# A helical minibinder against an Rrf2-like regulator

The starting design is a 79-residue minibinder that lays its second and third helices against an Rrf2-like transcriptional regulator from Bacteroidota.

Target sequence: MILSKSCEYAIRAVVYVAAKTVKEERVGIIEIAEAIGSPVAFTGKILQTLTRKKVLASSKGPNGGFYIIDPASVYLIDIVRAMDGNEIFTACVIGLTTCSAERPCPMHHQMKPIRDQLRIDFSNRSVYEMVQAFEENNYFLK

Starting binder sequence: SPIERRIRELIEELRRYGAPTEEMELNLEGFARMFEEAEEAIRRNEGEELEEAIDDLELAEWFSELLAGLLERKLRAAQ

Here is the predicted structure of the unmutated complex.
């Protein structure tokens, strides 16, 4: 699996929260957990991480909820980096500590273009664009 | 914690009215675990980790308050 389970659920949560943000609504943890099909405790850890990495913001209190300050300024790569770090874009497929043009593993020249394209594609898809596509099509979060 | 105790009391009241409570019990257990983890991190008192632990505790409290509010509304509807 390319992304961790936490990262997979984090992407679902961010898209759901962003869909609410564009309608000027904020959403709490119980609704998010139901929408993405994730246990509340697991969802809580994900929301903590996304908030610490400033992907999400929150307004606490009875009328509060999670939101995104500017969905057009947050990209898929920001979520991936928040949850899994940069290793999916740089790590050696066979686990060498460092893999580079100067110290290539046997797979380096075949895998680098793939990792580079993944980084480019994840850098070009904003959360706002994902919400627009989601609302214009019958995409699913669970 | 006081909010955790209130939630347990609300769940018991709902159970007396025959409402299903299993999901709410799981939510409470999840939030209780978040409280415990945050308190342990605070006891370690280590720089940046301390700030994160305080934020985690505040989130856990907020999540618990949201659950209590939901349960209060369900109880009013059941009465």
């Amino acid at each position: 699996m390319i992304l961790s389970k936490s990262c997979e659920y984090a992407i679902r949560a961010v898209v759901y929260v962003a869909a609410k943000t564009v309608k000027e609504e904020r959403v709490g943890i119980i609704e998010i957990a139901e929408a993405i099909g994730s246990p509340v405790a697991f969802t809580g850890k994900i929301l903590q991480t996304l908030t610490r990495k400033k992907v999400l913001a929150s307004s606490k209190g009875p009328n509060g909820g999670f939101y995104i300050i500017d969905p057009a300024s947050v990209y898929l790569i920001d979520i991936v980096r928040a949850m899994d770090g940069n290793e999916i874009f740089t790590a050696c497929v066979i686990g060498l500590t460092t893999c580079s043009a100067e110290r290539p593993c046997p797979m380096h020249h075949q895998m680098k273009p793939i990792r580079d394209q993944l980084r480019i594609d994840f850098s070009n898809r904003s959360v706002y664009e994902m919400v627009q596509a989601f609302e214009e099509n019958n995409y699913f979060l669970k | 914690s006081p909010i955790e105790r209130r939630i347990r009391e609300l769940i018991e009241e709902l159970r007396r009215y025959g409402a299903p409570t299993e999901e709410m019990e799981l939510n409470l257990e999840g939030f209780a675990r978040m409280f415990e983890e945050a308190e342990e991190a605070i006891r370690r008192n280590e720089g940046e980790e301390l700030e994160e632990a305080i934020d985690d505790l505040e989130l856990a409290e907020w999540f618990s308050e949201l659950l209590a509010g939901l349960l209060e509304r369900k109880l009013r509807a059941a009465q």

Binder helix 2 runs along the target helix bearing Val40, Gly44, Lys45 and Gln48. Binder helix 3 stretches from target Arg52, past the strands and loop around target Lys60 and Phe66, to target Ile29 and Ile30. All structures and outcomes here are computed, with no experiment to confirm them. Residues belong to the binder unless marked as the target's.

## Along the target's central helix

The first design is Met34→Leu + Leu67→Pro. Met34, on helix 2, rests against target Gly44 and Gln48, while Leu67, on helix 3, grazes target Ile30. The pair is predicted to impair binding relative to the start, and yields no reliable bound structure. Proline may disrupt helix 3, and branched leucine may fit less well than flexible methionine, but the effects cannot be separated.

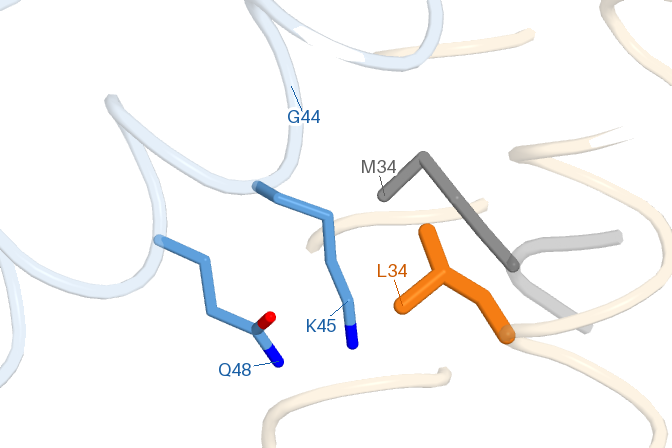
Met34→Leu beside target Gly44, Lys45 and Gln48, with the old side chain gray, the new one orange and target residues blue. Throughout, dashed lines are the polar contacts of just the one model drawn; the discussion ignores those that don't recur across predictions.

Asp56→Asn + Leu67→Val alters the same leucine along with a helix 3 aspartate that touches target Gln48 and forms a salt bridge with target Arg52. This too is predicted to impair binding, so the start remains the running best. The binder's placement is uncertain, though removing the charge opposite the arginine is a plausible cost.

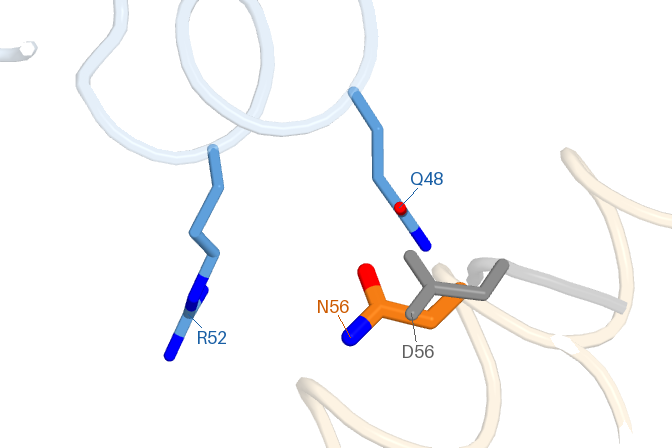
Asp56→Asn with target Gln48 and Arg52.

Leu26→Glu changes a helix 2 residue that has no consistent contact with the target. It is predicted to improve binding greatly and is carried forward. Glu26 only brushes target Ala41, while Phe63 gains a contact with target Leu47. A polar residue at this edge may let the binder settle differently, but the contacts do not fully explain so large a gain.

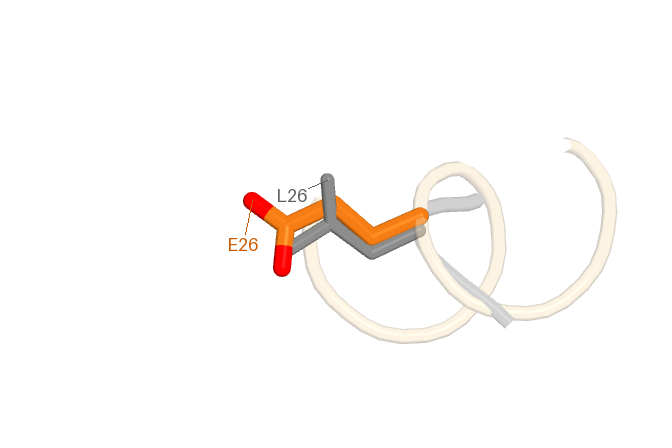
Leu26→Glu, with the old binder laid onto the new pose and no target residue near enough to draw.

## The surface around target Phe66

In Gly30→Phe + Trp62→Thr, the glycine lies just within reach of target Ala41. The tryptophan spreads over target Ser58, Lys60, Gly61, Gly64, Gly65 and Phe66, and hydrogen-bonds to the backbone of target Gly61. Predicted binding is severely impaired, and no dependable complex emerges. Threonine probably cannot cover this glycine-rich surface, and a ring at position 30 may also crowd the target helix.

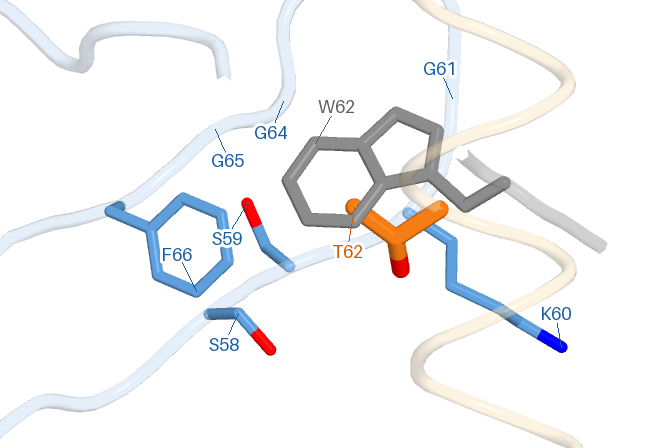
Trp62→Thr against target Ser58 to Gly61 and Gly64 to Phe66.

Phe63→Asn replaces the helix 3 ring that sits among target Ile29, Gly44, Leu47 and Phe66. On its own, the mutation is predicted to impair binding sharply. Its new contacts cannot be trusted, but this version of the binder seems to depend on nonpolar packing that a small amide cannot supply.

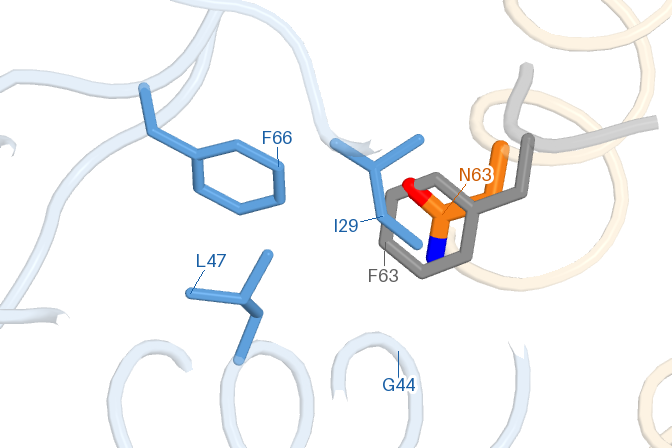
Phe63→Asn among target Ile29, Gly44, Leu47 and Phe66.

Glu58→Asp + Phe63→Met exchanges that same ring and shortens a glutamate lying against target Lys60. The combination is predicted to improve binding and becomes the running best. Met63 keeps the ring's partners, while Asp58 only skims the lysine. Asn27 gains a hydrogen bond to the backbone of target Val40, and both Asn27 and Phe31 now meet target Ala41. In exchange, Phe31 leaves target Ile29, Leu59 leaves target Lys60, and Trp62 loses its hydrogen bond. The benefit may come from this reseating, which cannot be assigned to either mutation alone.

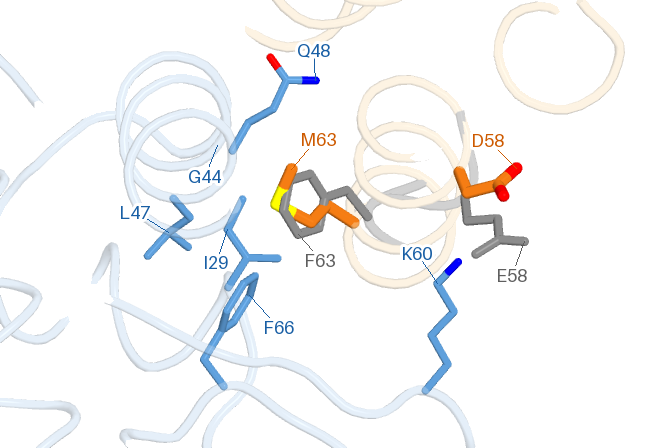
Glu58→Asp + Phe63→Met with target Ile29, Gly44, Leu47, Lys60 and Phe66.

## Facing target Val40 and Lys45

Glu37→Tyr replaces the helix 2 residue that forms a salt bridge with target Lys45. The prediction is a large impairment of binding. Tyr37 finds no lasting partner on the target. Losing the charge pair may contribute, but so may introducing a bulky, neutral ring, and the contacts do not settle which matters.

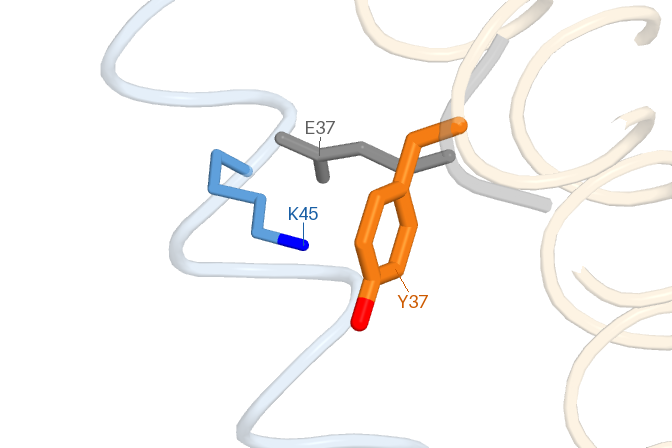
Glu37→Tyr opposite target Lys45.

Next comes Asn27→Asp + Asp58→Glu + Met63→Asn + Leu67→Phe. Asn27 hydrogen-bonds to the backbone of target Val40 and Ala41, and Met63 covers the nonpolar patch around target Leu47. Asp58 lightly touches target Lys60, as Leu67 does target Ile30 and Val40. Predicted binding is about unchanged, and the running best stays. Asp27 preserves the hydrogen bonds, whereas Asn63 retains only target Ile29. New packing of Phe67 against target Val40 and Met34 against target Ala41 may offset that loss, which would explain why asparagine is tolerated here.

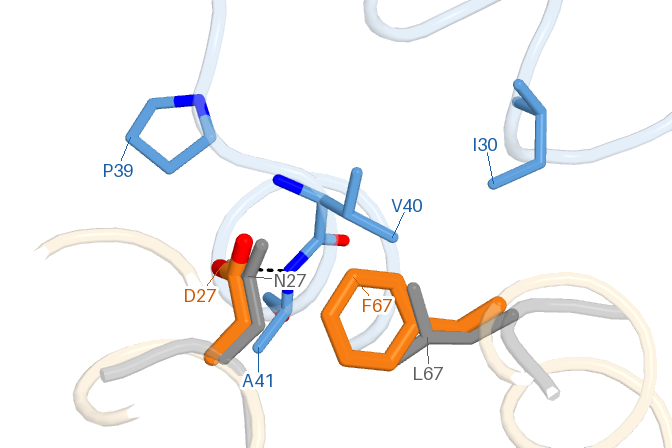
Asn27→Asp + Leu67→Phe near target Ile30, Pro39, Val40 and Ala41.

Phe31→Arg + Met34→Arg + Leu67→Phe + Leu70→Arg spans both contact helices. Phe31 lies against target Val40 and Ala41, Met34 against target Gly44 and Lys45, and Leu70 against target Ile30, with Leu67 at the fringe. This design is predicted to impair binding heavily and cannot be placed with confidence. The arginines are the likelier cause, since they bring charge to largely nonpolar contacts and Phe67 is tolerated in the preceding design.

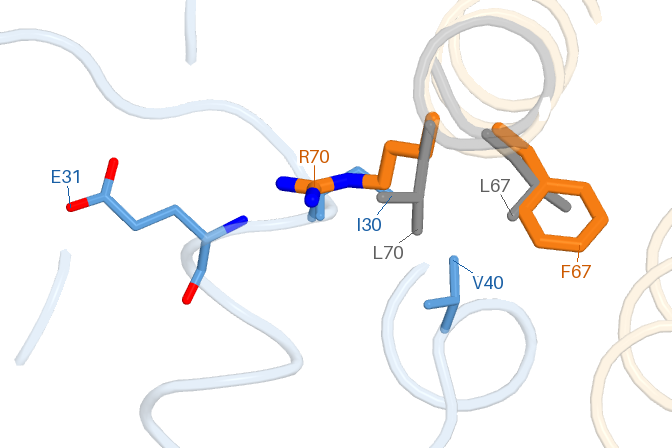
Leu67→Phe + Leu70→Arg near target Ile30, Glu31 and Val40, with the variant laid onto the earlier pose.

## From target Gln48 to Lys60

Asp56→Tyr + Trp62→Tyr acts on helix 3. Asp56 pairs with target Arg52 and has a backbone hydrogen bond to target Gln48, while Trp62 covers target Lys60, Gly65 and Phe66. Binding is predicted to be greatly impaired, with the arrangement left unresolved. The missing charge, added bulk at 56 or smaller ring at 62 could each be responsible.

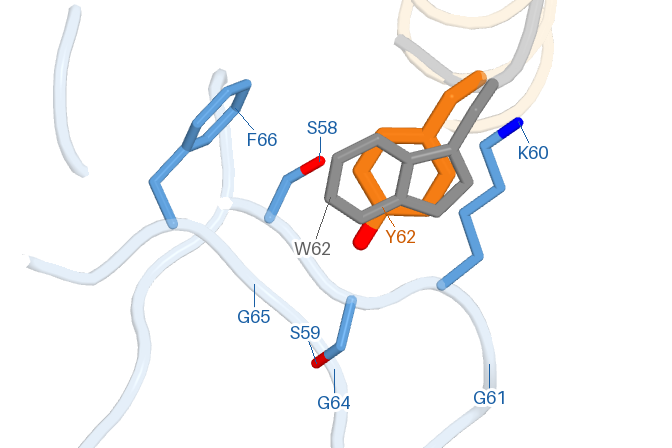
Trp62→Tyr by target Lys60, Gly65 and Phe66, with the variant superimposed on the earlier pose.

Glu37→Asp + Asp58→Lys shortens the partner of target Lys45 and reverses a charge at the edge of target Lys60. Predicted binding holds roughly level, and neither mutation is kept. Lys58 remains a marginal contact, and Asp37 no longer engages the target. The salt bridge at 37 thus appears dispensable in this combination, suggesting that tyrosine's cost there involves more than breaking it.

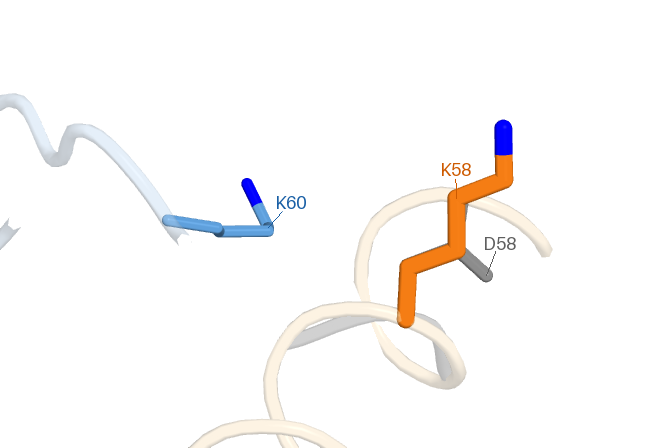
Asp58→Lys next to target Lys60.

In Leu59→Thr + Trp62→Phe + Leu66→Glu + Arg76→Glu, Leu59 starts out against target Gln48, Thr51 and Phe66, beside the surface under Trp62. Leu66 touches target Ile29, and Arg76 has no regular partner. Together the mutations are predicted to impair binding strongly. No trustworthy structure shows why, but shrinking both 59 and 62 plausibly removes too much packing.

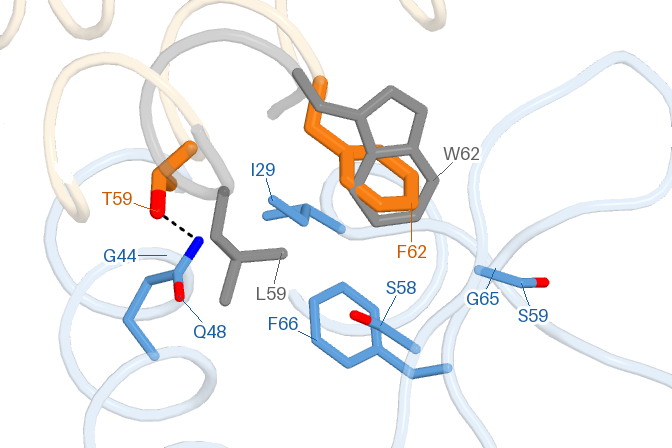
Leu59→Thr + Trp62→Phe with target residues including Gln48, Ser58, Gly65 and Phe66.

Glu52→Val changes a residue early in helix 3 that only just reaches target Arg52. It is predicted to leave binding essentially unchanged and is not retained. Val52 rests against the arginine, so this peripheral site seems not to need a negative charge.

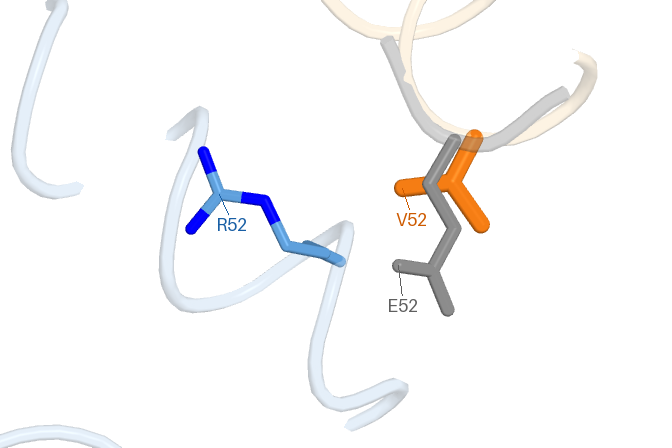
Glu52→Val beside target Arg52.

## The target's Val40 backbone and neighbouring nonpolar surface

Asn27→Met replaces the amide that hydrogen-bonds to the backbone of target Val40 and Ala41. This single mutation is predicted to impair binding severely, leaving no well-defined complex. Backbone groups near the start of a helix often need a short polar partner. Aspartate keeps these bonds, whereas the longer, nonpolar methionine presumably cannot.

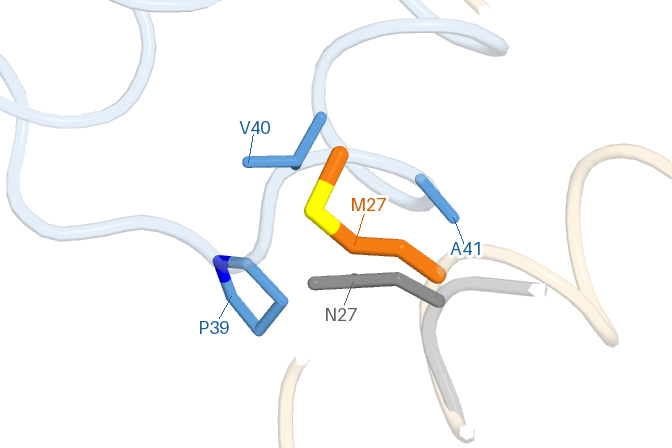
Asn27→Met at target Pro39, Val40 and Ala41, with the variant overlaid on the earlier pose.

Tyr17→Arg + Asp58→Glu + Leu59→Asn + Met63→Phe combines a helix 1 site outside the interface with changes on helix 3. Asp58 grazes target Lys60, Leu59 meets target Gln48, Thr51 and Phe66, and Met63 occupies the patch around target Leu47. A large impairment of binding is predicted. Asn59 keeps target Gln48 and hydrogen-bonds to target Lys60, while Glu52 and Asp55 gain salt bridges to target Arg52 and Lys60, respectively. However, Phe63 reaches only target Ile29 and Phe66, and Asn27 loses its hydrogen bonds. The added polar contacts apparently fail to repay these losses.

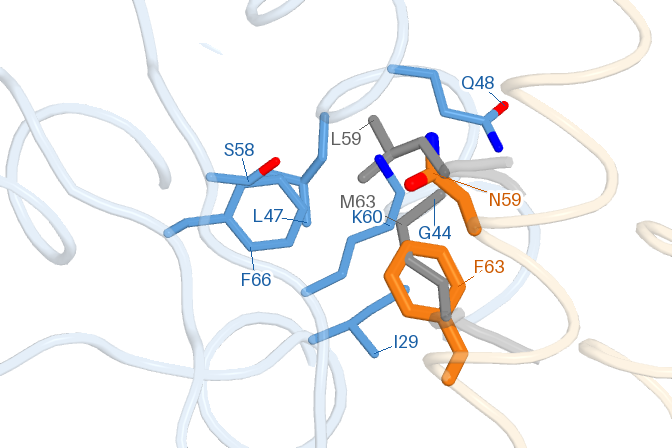
Leu59→Asn + Met63→Phe amid target Ile29, Leu47, Gln48, Lys60 and Phe66.

Glu4→Ile + Met63→Phe + Leu66→Glu + Leu67→Tyr also combines a noncontacting helix 1 site with the methionine over target Leu47. Leu66 lies against target Ile29, and Leu67 skims target Ile30 and Val40. The design is predicted to improve binding, and all its mutations are carried forward. Phe63 keeps the methionine's partners, Glu66 spans target Ile29 and Ile30, and Tyr67 settles on target Val40. Met34 adds target Ala41 and Trp62 adds target Ser59, although Leu59 loses target Phe66. Ile4 stays out of contact. Broader coverage of the nonpolar surface may explain the gain, but no mutation is isolated.

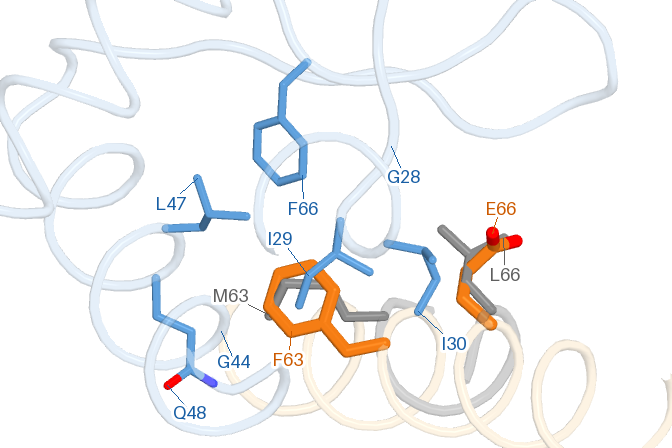
Met63→Phe + Leu66→Glu with target Ile29, Ile30, Gly44, Leu47 and Phe66.

Asn27→Leu + Glu37→Asp + Asp56→His + Phe63→Met alters, in order, the partners of the target's Val40 and Ala41 backbone, its Lys45, its Gln48 and Arg52, and its Leu47 patch. Predicted binding is greatly impaired, and the geometry is uncertain. Because Asp37 and Met63 are tolerated in other designs, suspicion falls on the loss of polar interactions at 27 and 56.

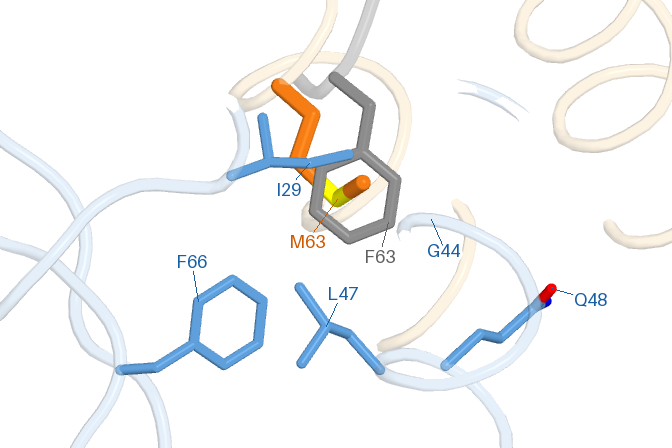
Phe63→Met among target Ile29, Gly44, Leu47, Gln48 and Phe66.

Asp56→Thr + Trp62→Gln + Glu66→Tyr + Leu70→Ile runs along helix 3. Asp56 engages target Gln48 and Arg52, Trp62 covers the target's strands and loop, and Glu66 and Leu70 share target Ile30. The set is predicted to impair binding by a wide margin and is not kept. No new contacts can be read reliably, but giving up both the salt bridge and the broad ring is a likely cause.

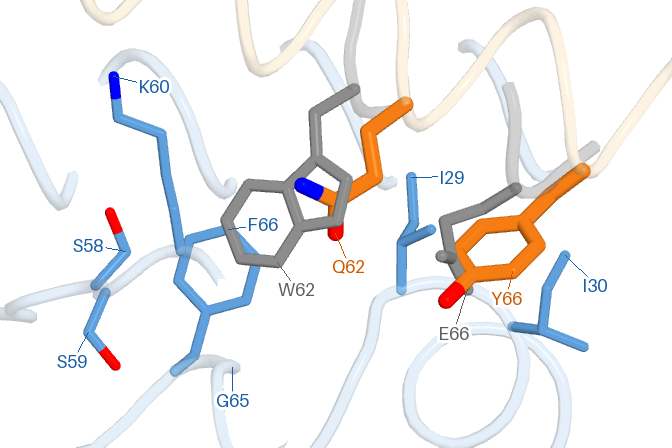
Trp62→Gln + Glu66→Tyr facing target Ile29, Ile30, Lys60, Gly65 and Phe66.

## The whole interface

The best design overall is Glu4→Ile + Leu26→Glu + Glu58→Asp + Leu66→Glu + Leu67→Tyr, with position 63 back at its original phenylalanine. It is predicted to improve binding greatly over the start, and its interface is modelled with confidence.

Final binder sequence: SPIIRRIRELIEELRRYGAPTEEMEENLEGFARMFEEAEEAIRRNEGEELEEAIDDLDLAEWFSEEYAGLLERKLRAAQ

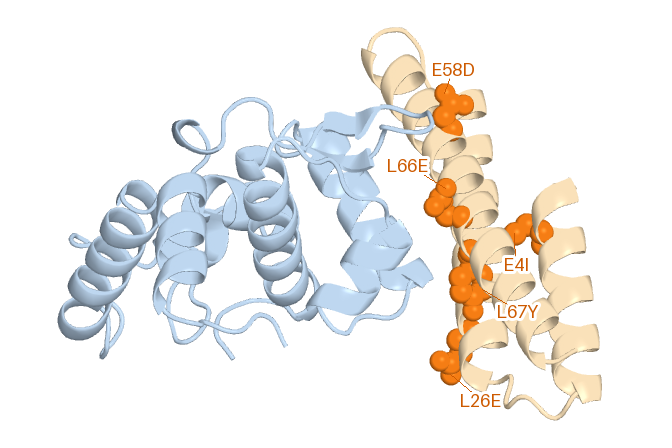
The final complex, with the target pale blue, the binder pale orange and side chains that differ from the start as orange spheres.

The predictions favor a short hydrogen-bonding side chain at 27, asparagine or perhaps aspartate, against the backbone of target Val40 and Ala41. They favor phenylalanine or methionine at 63 for target Ile29, Gly44, Leu47 and Phe66, and glutamate over leucine at 26 despite its scant contact.

Evidence from combined mutations is less direct. It supports keeping tryptophan at 62 over the target's strands, aspartate at 56 opposite target Arg52, and nonpolar residues at 31, 34, 59 and 70. An aromatic ring at 67 reaches target Val40, and glutamate fits at 66. Either acidic residue appears acceptable at 37, while 52 and 58 allow more variety.

The predictions argue against nonpolar replacements at 27, tyrosine at 37, smaller residues at 62, arginines across the nonpolar face and proline within helix 3. Extra salt bridges at the rim appear to be a poor trade for central packing and hydrogen bonds to the target's backbone.